Interviewer: The target is the ribonuclease P protein component from an unclassified member of the Parcubacteria group: MPVKLGRISRQKDFDRIWRQGKTWRNKFFVLRLLMNDLPHVRLAVVVSNKISRKAVVRNRLRRQTKEILRQALSDSAKGCDLVFIGQPSLVGGDFLEIKEAVVDLLKKSDV

The starting minibinder is: QKELREELIKAAREFRKKNPNDDEDILDFFMTAFYVLVSVGLVDDFPDFFRDLAREMGLSGERARRLRQRFFRLFNQ

The predicted pose of the binder on its target:
Amino acid sequence: MPVKLGRISRQKDFDRIWRQGKTWRNKFFVLRLLMNDLPHVRLAVVVSNKISRKAVVRNRLRRQTKEILRQALSDSAKGCDLVFIGQPSLVGGDFLEIKEAVVDLLKKSDV
Amino acid sequence: QKELREELIKAAREFRKKNPNDDEDILDFFMTAFYVLVSVGLVDDFPDFFRDLAREMGLSGERARRLRQRFFRLFNQ
């Protein structure tokens, strides 16, 4: 069954992630990760106007990335906060390329 | 990389001269600065850097708080 993902909801949580997290990257994403004390993963997927000026494109990329993550994360995933930051090349990526990029970062970060 | 931080502060000062009252342009500048910090591995400093950039742009405390809140919502979509 897909894991239910929480949402990173408070500014102070983002500030802590920036100050204390660790970073991995590939062609499509930068991943910032900080372990949390919660029984679940929380997520943010950042696709800014620097990636695409079209809101429909940004929303599609966010949705695709969130769905890939929901299916790739196991029930035994450690509680952590994940921030996936889209890089400029993301707009040209097809679904399989985006999926491979997400899975690559989960492996690199040992989530 | 203090030189990059100083360059972004300089850019904030130049931005202030040109666009002091357009919140959308200010948010765009902050997002550009964020991506610059991410690209060079300096995102650790972003919370303090946001505060320093807002100060250099001459934003009131209330306006800076509103803009920070709006900027945070860009991460939470």

Designer: Every structure and effect on binding here is computed, not measured.

Interviewer: What does Y35Q/D48E do to the binder?

Designer: It is expected to reduce affinity. Y35, in binder helix 2, rests against the target's S48, I51 and I85 and hydrogen-bonds to the G86 backbone. Here glutamine offers only a hydrogen bond to S48. In helix 3, E48 preserves the salt bridge to target R19, so the lost contacts at 35 seem the likelier cause.

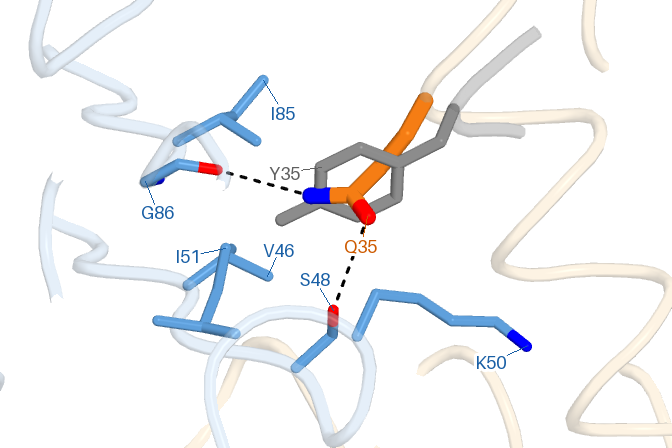
Y35Q near target S48, I51, I85 and G86, with the old side chain gray, the new one orange and target residues blue. Dashes in these pictures mark polar contacts in a single prediction; the text counts only contacts that most of the models share.

Interviewer: And F75V/Q77R, at the binder's C-terminal end?

Designer: Predicted affinity drops sharply. Valine in helix 4 retains target F14 and V46 but no longer reaches W18. Arginine in the tail loses Q77's hydrogen bonds to target R62 and K66, whose positive charges may repel it.

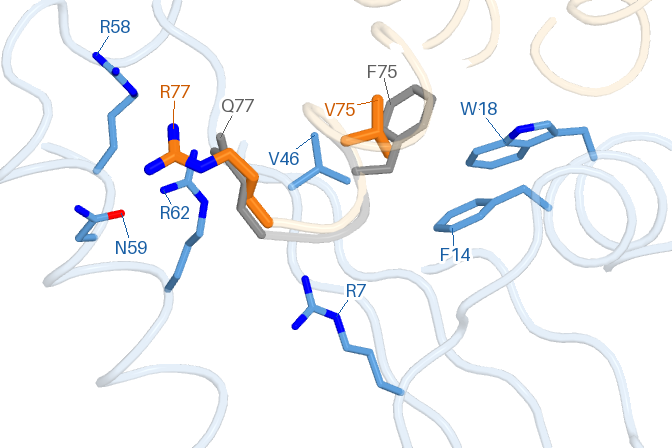
F75V/Q77R beside target F14, W18, V46 and R62.

Interviewer: What about D44W/N76E, in helices 3 and 4?

Designer: That is expected to reduce affinity greatly. Originally, D44 pairs with target R32 and N76 touches target R7. The mutant has no reliable placement on the target, so blaming the loss of D44's charge is only an inference.

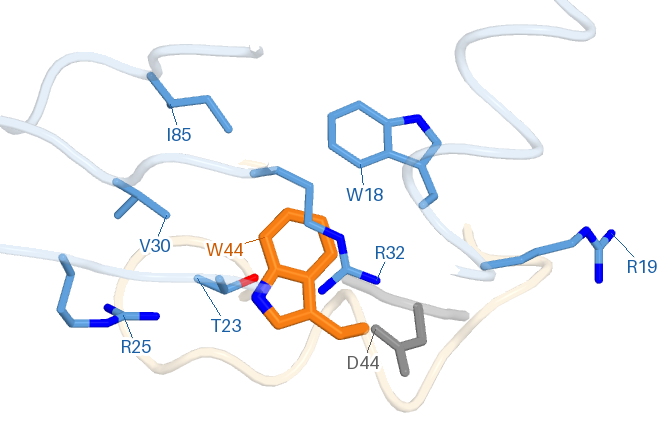
D44W amid target W18, R25 and R32.

Interviewer: How does D44M/P47E/F75W fare?

Designer: A large loss of affinity is predicted, and the binding arrangement is uncertain. The mutant removes the acid facing target R32, replaces a proline nestled against target D15, W18 and R19, and enlarges the ring at 75. Any of these could contribute.

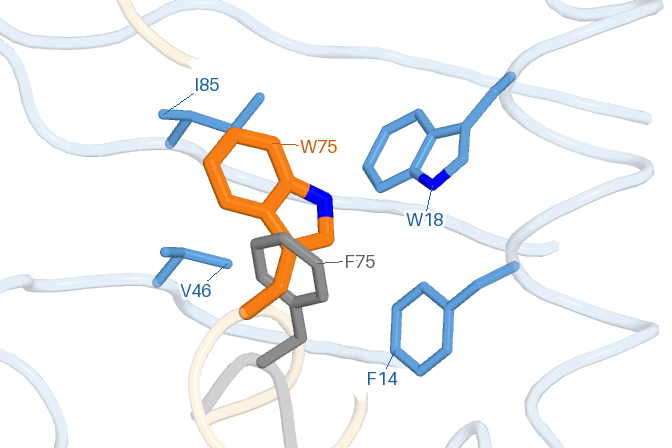
F75W overlaid on the earlier design's pose, near target F14, W18 and V46.

Interviewer: What happens with V38I/F75L?

Designer: Expected affinity is essentially unchanged, so the start remains the best design so far. In helix 2, I38 keeps valine's contacts with target R25 and V30 and adds I85. L75 holds target V46 but gives up F14 and W18, while binder N76 picks up target I8 and F14. Gains and losses may cancel.

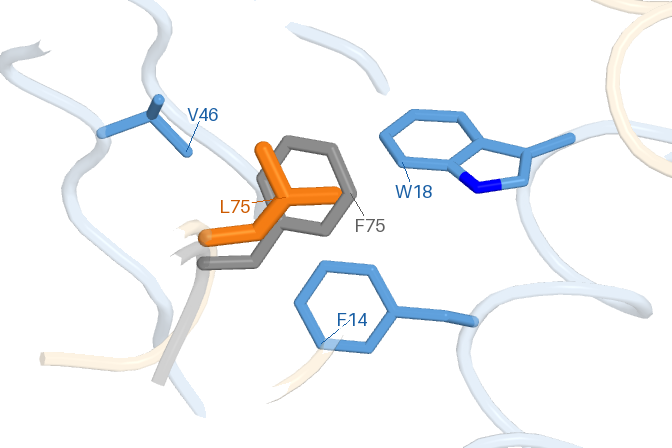
F75L with target F14, W18 and V46.

Interviewer: And V43E/Q69R?

Designer: This pair is expected to reduce affinity severely, with no dependable model of the complex. V43, in helix 3, lies against target W18 and R32, whereas Q69 in helix 4 only grazes target Q11. Placing a charge against the tryptophan is a plausible problem.

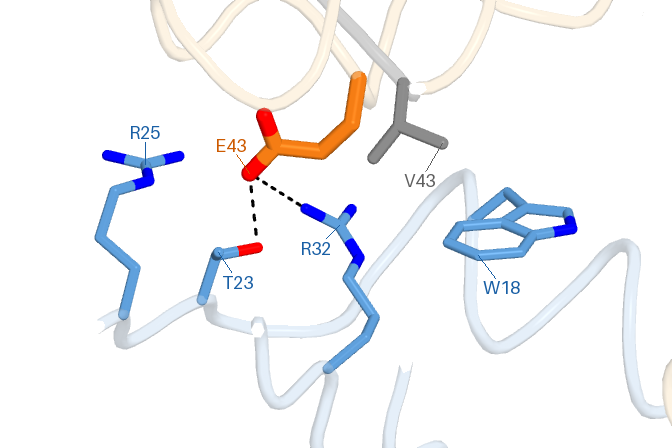
V43E next to target W18 and R32.

Interviewer: What about R68W/N76L, both in helix 4?

Designer: Modelled affinity falls steeply. Tryptophan still touches target Q11 but cannot replace R68's salt bridge to target D15. Residue 76 shifts from target R7 to S9, and binder P47 loses target R19, so the cost may be shared.

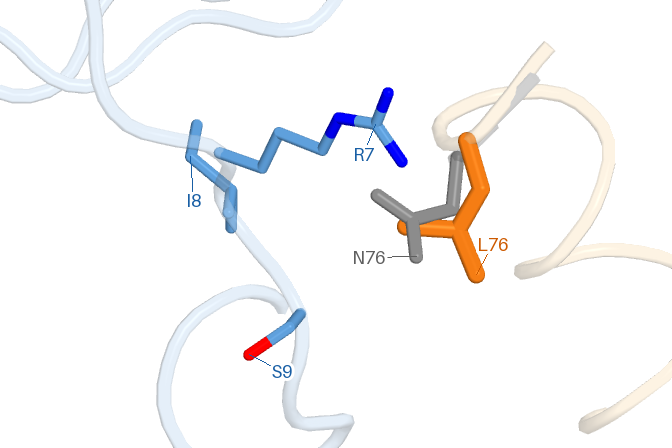
N76L along target R7, I8 and S9.

Interviewer: What does V40A/F46I do?

Designer: It is expected to enhance affinity, and both substitutions carry forward. Position 40, in helix 2, has no consistent target contact before or after, and position 46, in helix 3, meets target W18 with either side chain. Binder V38 gains target I85, perhaps through subtle repacking, but the contacts do not clearly explain the improvement.

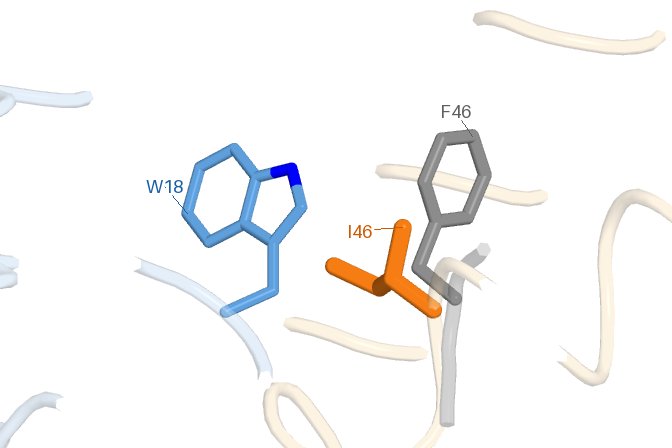
F46I beside target W18.

Interviewer: On that background, what about F34L/F72I?

Designer: Much weaker binding is predicted. F34, in helix 2, presses against target W18 and I85, while leucine only skims W18 and V46. In helix 4, position 72 and the unchanged F75 also lose target W18. The smaller side chains probably leave this hydrophobic patch poorly covered.

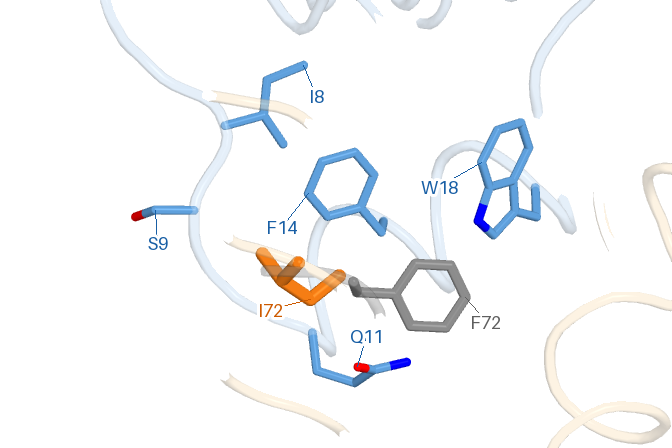
F72I near target S9, Q11, F14 and W18.

Interviewer: And M31Q/Y35Q, in helix 2?

Designer: Together they are expected to enhance affinity, making this the best design so far. M31 lay against target S48 and K50; Q31 keeps S48 and hydrogen-bonds to the N49 backbone. Q35 gives up tyrosine's hydrophobic contacts but bonds to both target S48 and the G86 backbone. That G86 bond was absent in Y35Q/D48E, so the value of this glutamine appears to depend on the surrounding sequence.

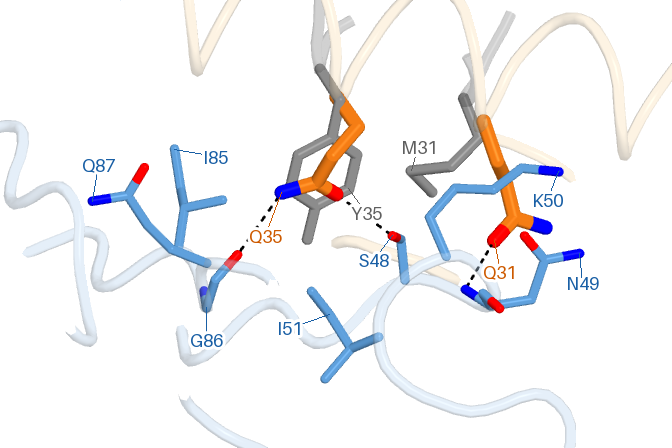
M31Q/Y35Q with target S48, N49, K50 and G86.

Interviewer: What comes of D28P/L74S?

Designer: A large drop in predicted affinity. Proline removes D28's hydrogen bond to target N49 and salt bridge to K50, and may distort helix 2. In helix 4, the small, polar serine loses leucine's packing against target V46 and S48.

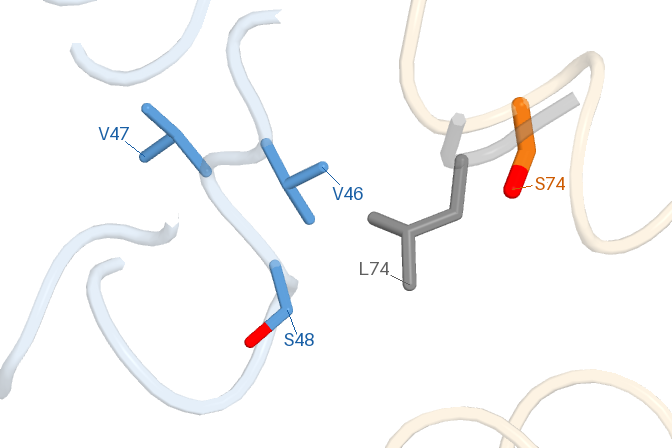
L74S near target V46, V47 and S48.

Interviewer: How about D44L/I46E/P47Q, all in helix 3?

Designer: They are expected to reduce affinity greatly. No trustworthy bound structure emerges, but the mutant removes the charge partner of target R32 and makes two residues that touch target W18 polar. Every mutant replacing D44 has fared poorly, though always alongside other substitutions.

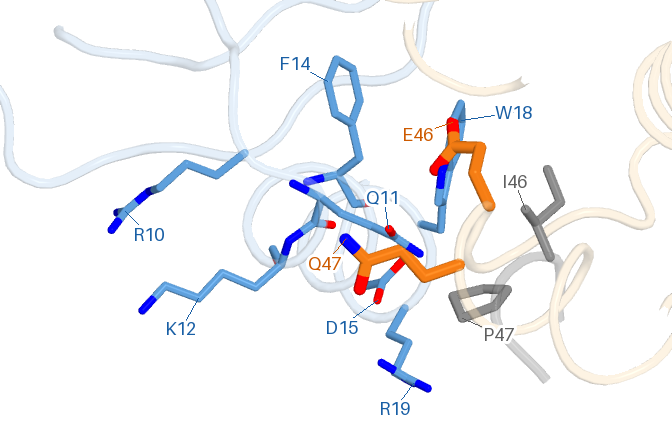
I46E and P47Q overlaid on the earlier design's pose, near target D15, W18 and R19.

Interviewer: And V38F/Q77Y?

Designer: Binding is predicted to weaken substantially. F38 reaches target W18 but loses V30 and the backbone hydrogen bond to R25. Binder F34 and V43 both lose W18, suggesting that the new ring crowds them out. Y77 stays against target R62 without glutamine's hydrogen bond to it.

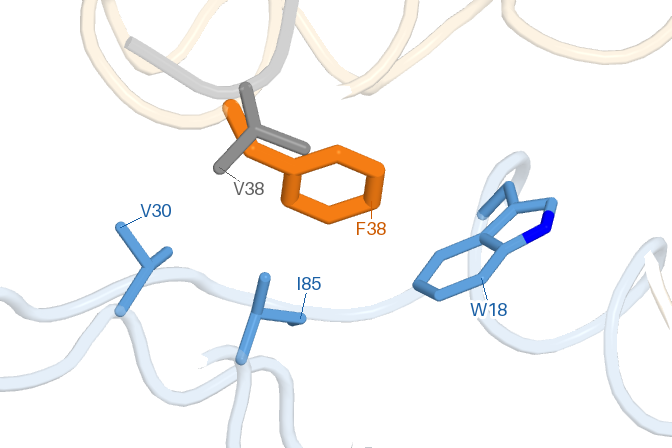
V38F among target W18, V30 and I85.

Interviewer: What does D28N/F34N do?

Designer: It is expected to reduce affinity sharply, and its position on the target is unresolved. N28 lacks the charge that paired with target K50, and N34 puts a small amide where a ring met target W18, V46 and I85. Either could be responsible.

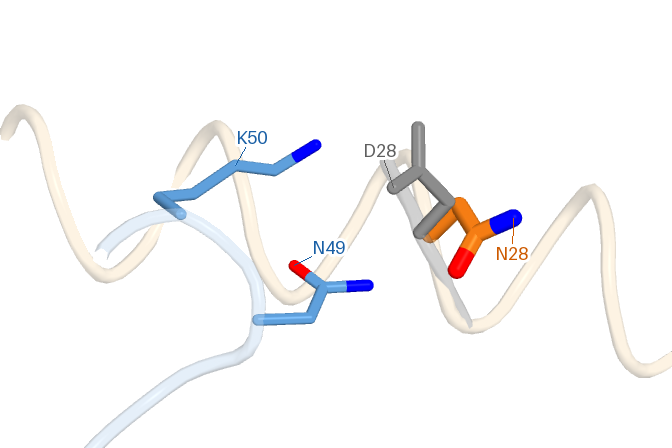
D28N overlaid on the earlier design's pose, beside target N49 and K50.

Interviewer: What about T32E/F72L?

Designer: Predicted affinity declines. In helix 2, E32 turns a hydrogen bond with target K50 into a salt bridge, but binder D28 loses its own bridge to that lysine, so the acids may compete. L72 keeps target Q11 and F14 while losing S9 and R10.

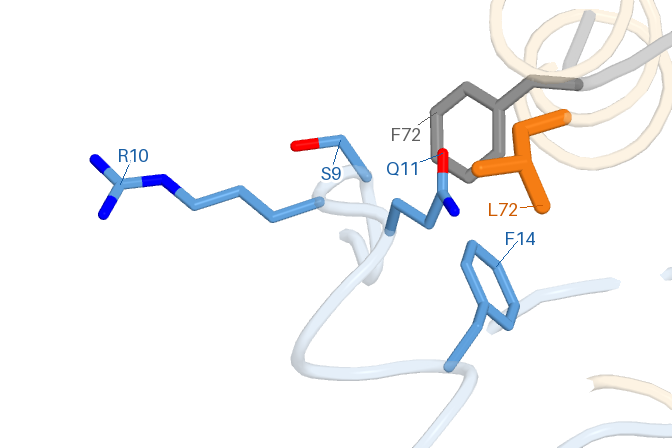
F72L alongside target S9, R10, Q11 and F14.

Interviewer: And Q31Y/Q35R/P47L?

Designer: Far lower affinity is expected, with no reliable complex to inspect. Both hydrogen-bonding glutamines are replaced, and arginine would bring positive charge toward target K50. Leucine may also fit less well than proline beside target W18.

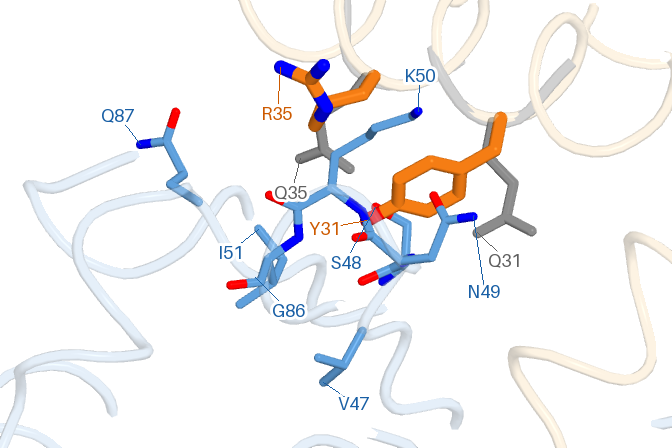
Q31Y and Q35R overlaid on the earlier design's pose, near target S48, N49, K50 and G86.

Interviewer: How does S39T/I46A/N76Q turn out?

Designer: It is expected to reduce affinity by a wide margin. T39, in helix 2, and Q76 preserve backbone hydrogen bonds to target R25 and R7, respectively. Alanine, however, hardly reaches target W18, and neighboring binder P47 loses target D15 and W18. That loosening of helix 3 is the likeliest explanation.

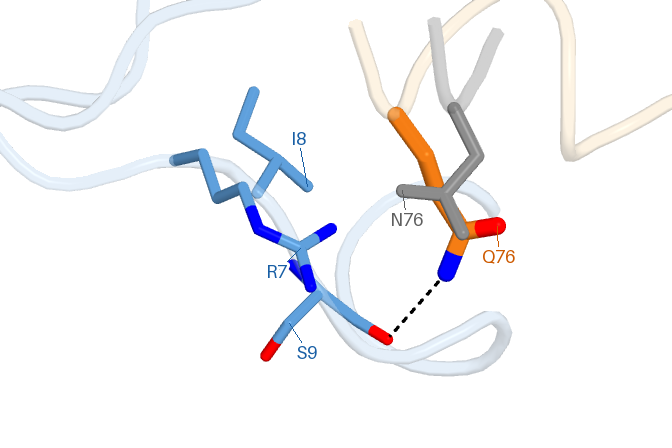
N76Q next to target R7, I8 and S9.

Interviewer: What about T32G/V43L/N76T?

Designer: This mutant is expected to enhance affinity, and all three substitutions are kept. G32 gives up a hydrogen bond to target K50. L43 meets target W18 and R32 as valine did, perhaps filling the space better. T76 loses the side-chain hydrogen bond to target R7, retains the backbone one and adds contact with S9. No single substitution can be credited.

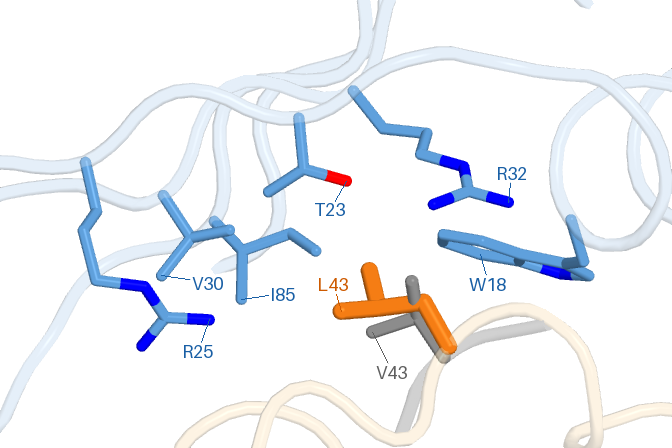
V43L with target W18, V30 and R32.

Interviewer: Which design is best overall?

Designer: The one carrying M31Q/T32G/Y35Q/V40A/V43L/F46I/N76T. Its interface is modelled with confidence, and its predicted affinity is far above the start's: QKELREELIKAAREFRKKNPNDDEDILDFFQGAFQVLVSAGLLDDIPDFFRDLAREMGLSGERARRLRQRFFRLFTQ

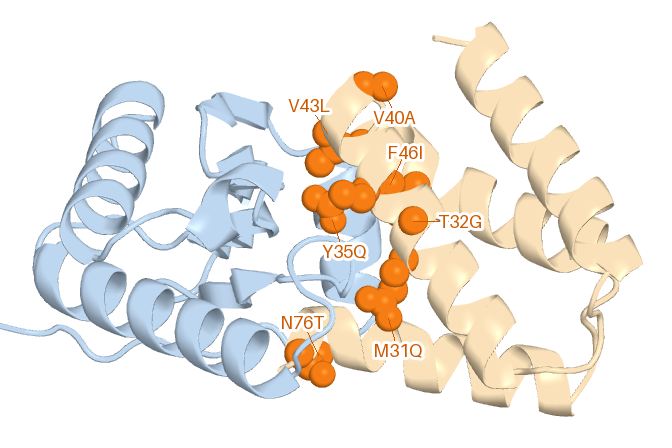
The final complex, with the target pale blue, the binder pale orange and side chains that differ from the start as orange spheres.

Interviewer: What does this target want from a binder?

Designer: The predictions favor hydrophobic cover over the target's F14, W18, V46 and I85. On the binder, that means phenylalanine at 34 and 72, medium aliphatic side chains at 38, 43, 46 and 74, and proline at 47. Position 75 suits phenylalanine, though leucine is tolerated alongside V38I.

Around that core, they favor acids at binder 28, 44 and 48, facing target K50 and R53, R32, and R19, respectively. Glutamines at binder 31 and 35 together supply hydrogen bonds to target S48, N49 and G86, and another at 77 engages target R62.

They disfavor small or polar replacements in the core, a bulky ring at 38, removal of the acids at 28 and 44, and arginine near the target's basic residues. Since every mutant combines substitutions, these preferences for individual positions remain inferences.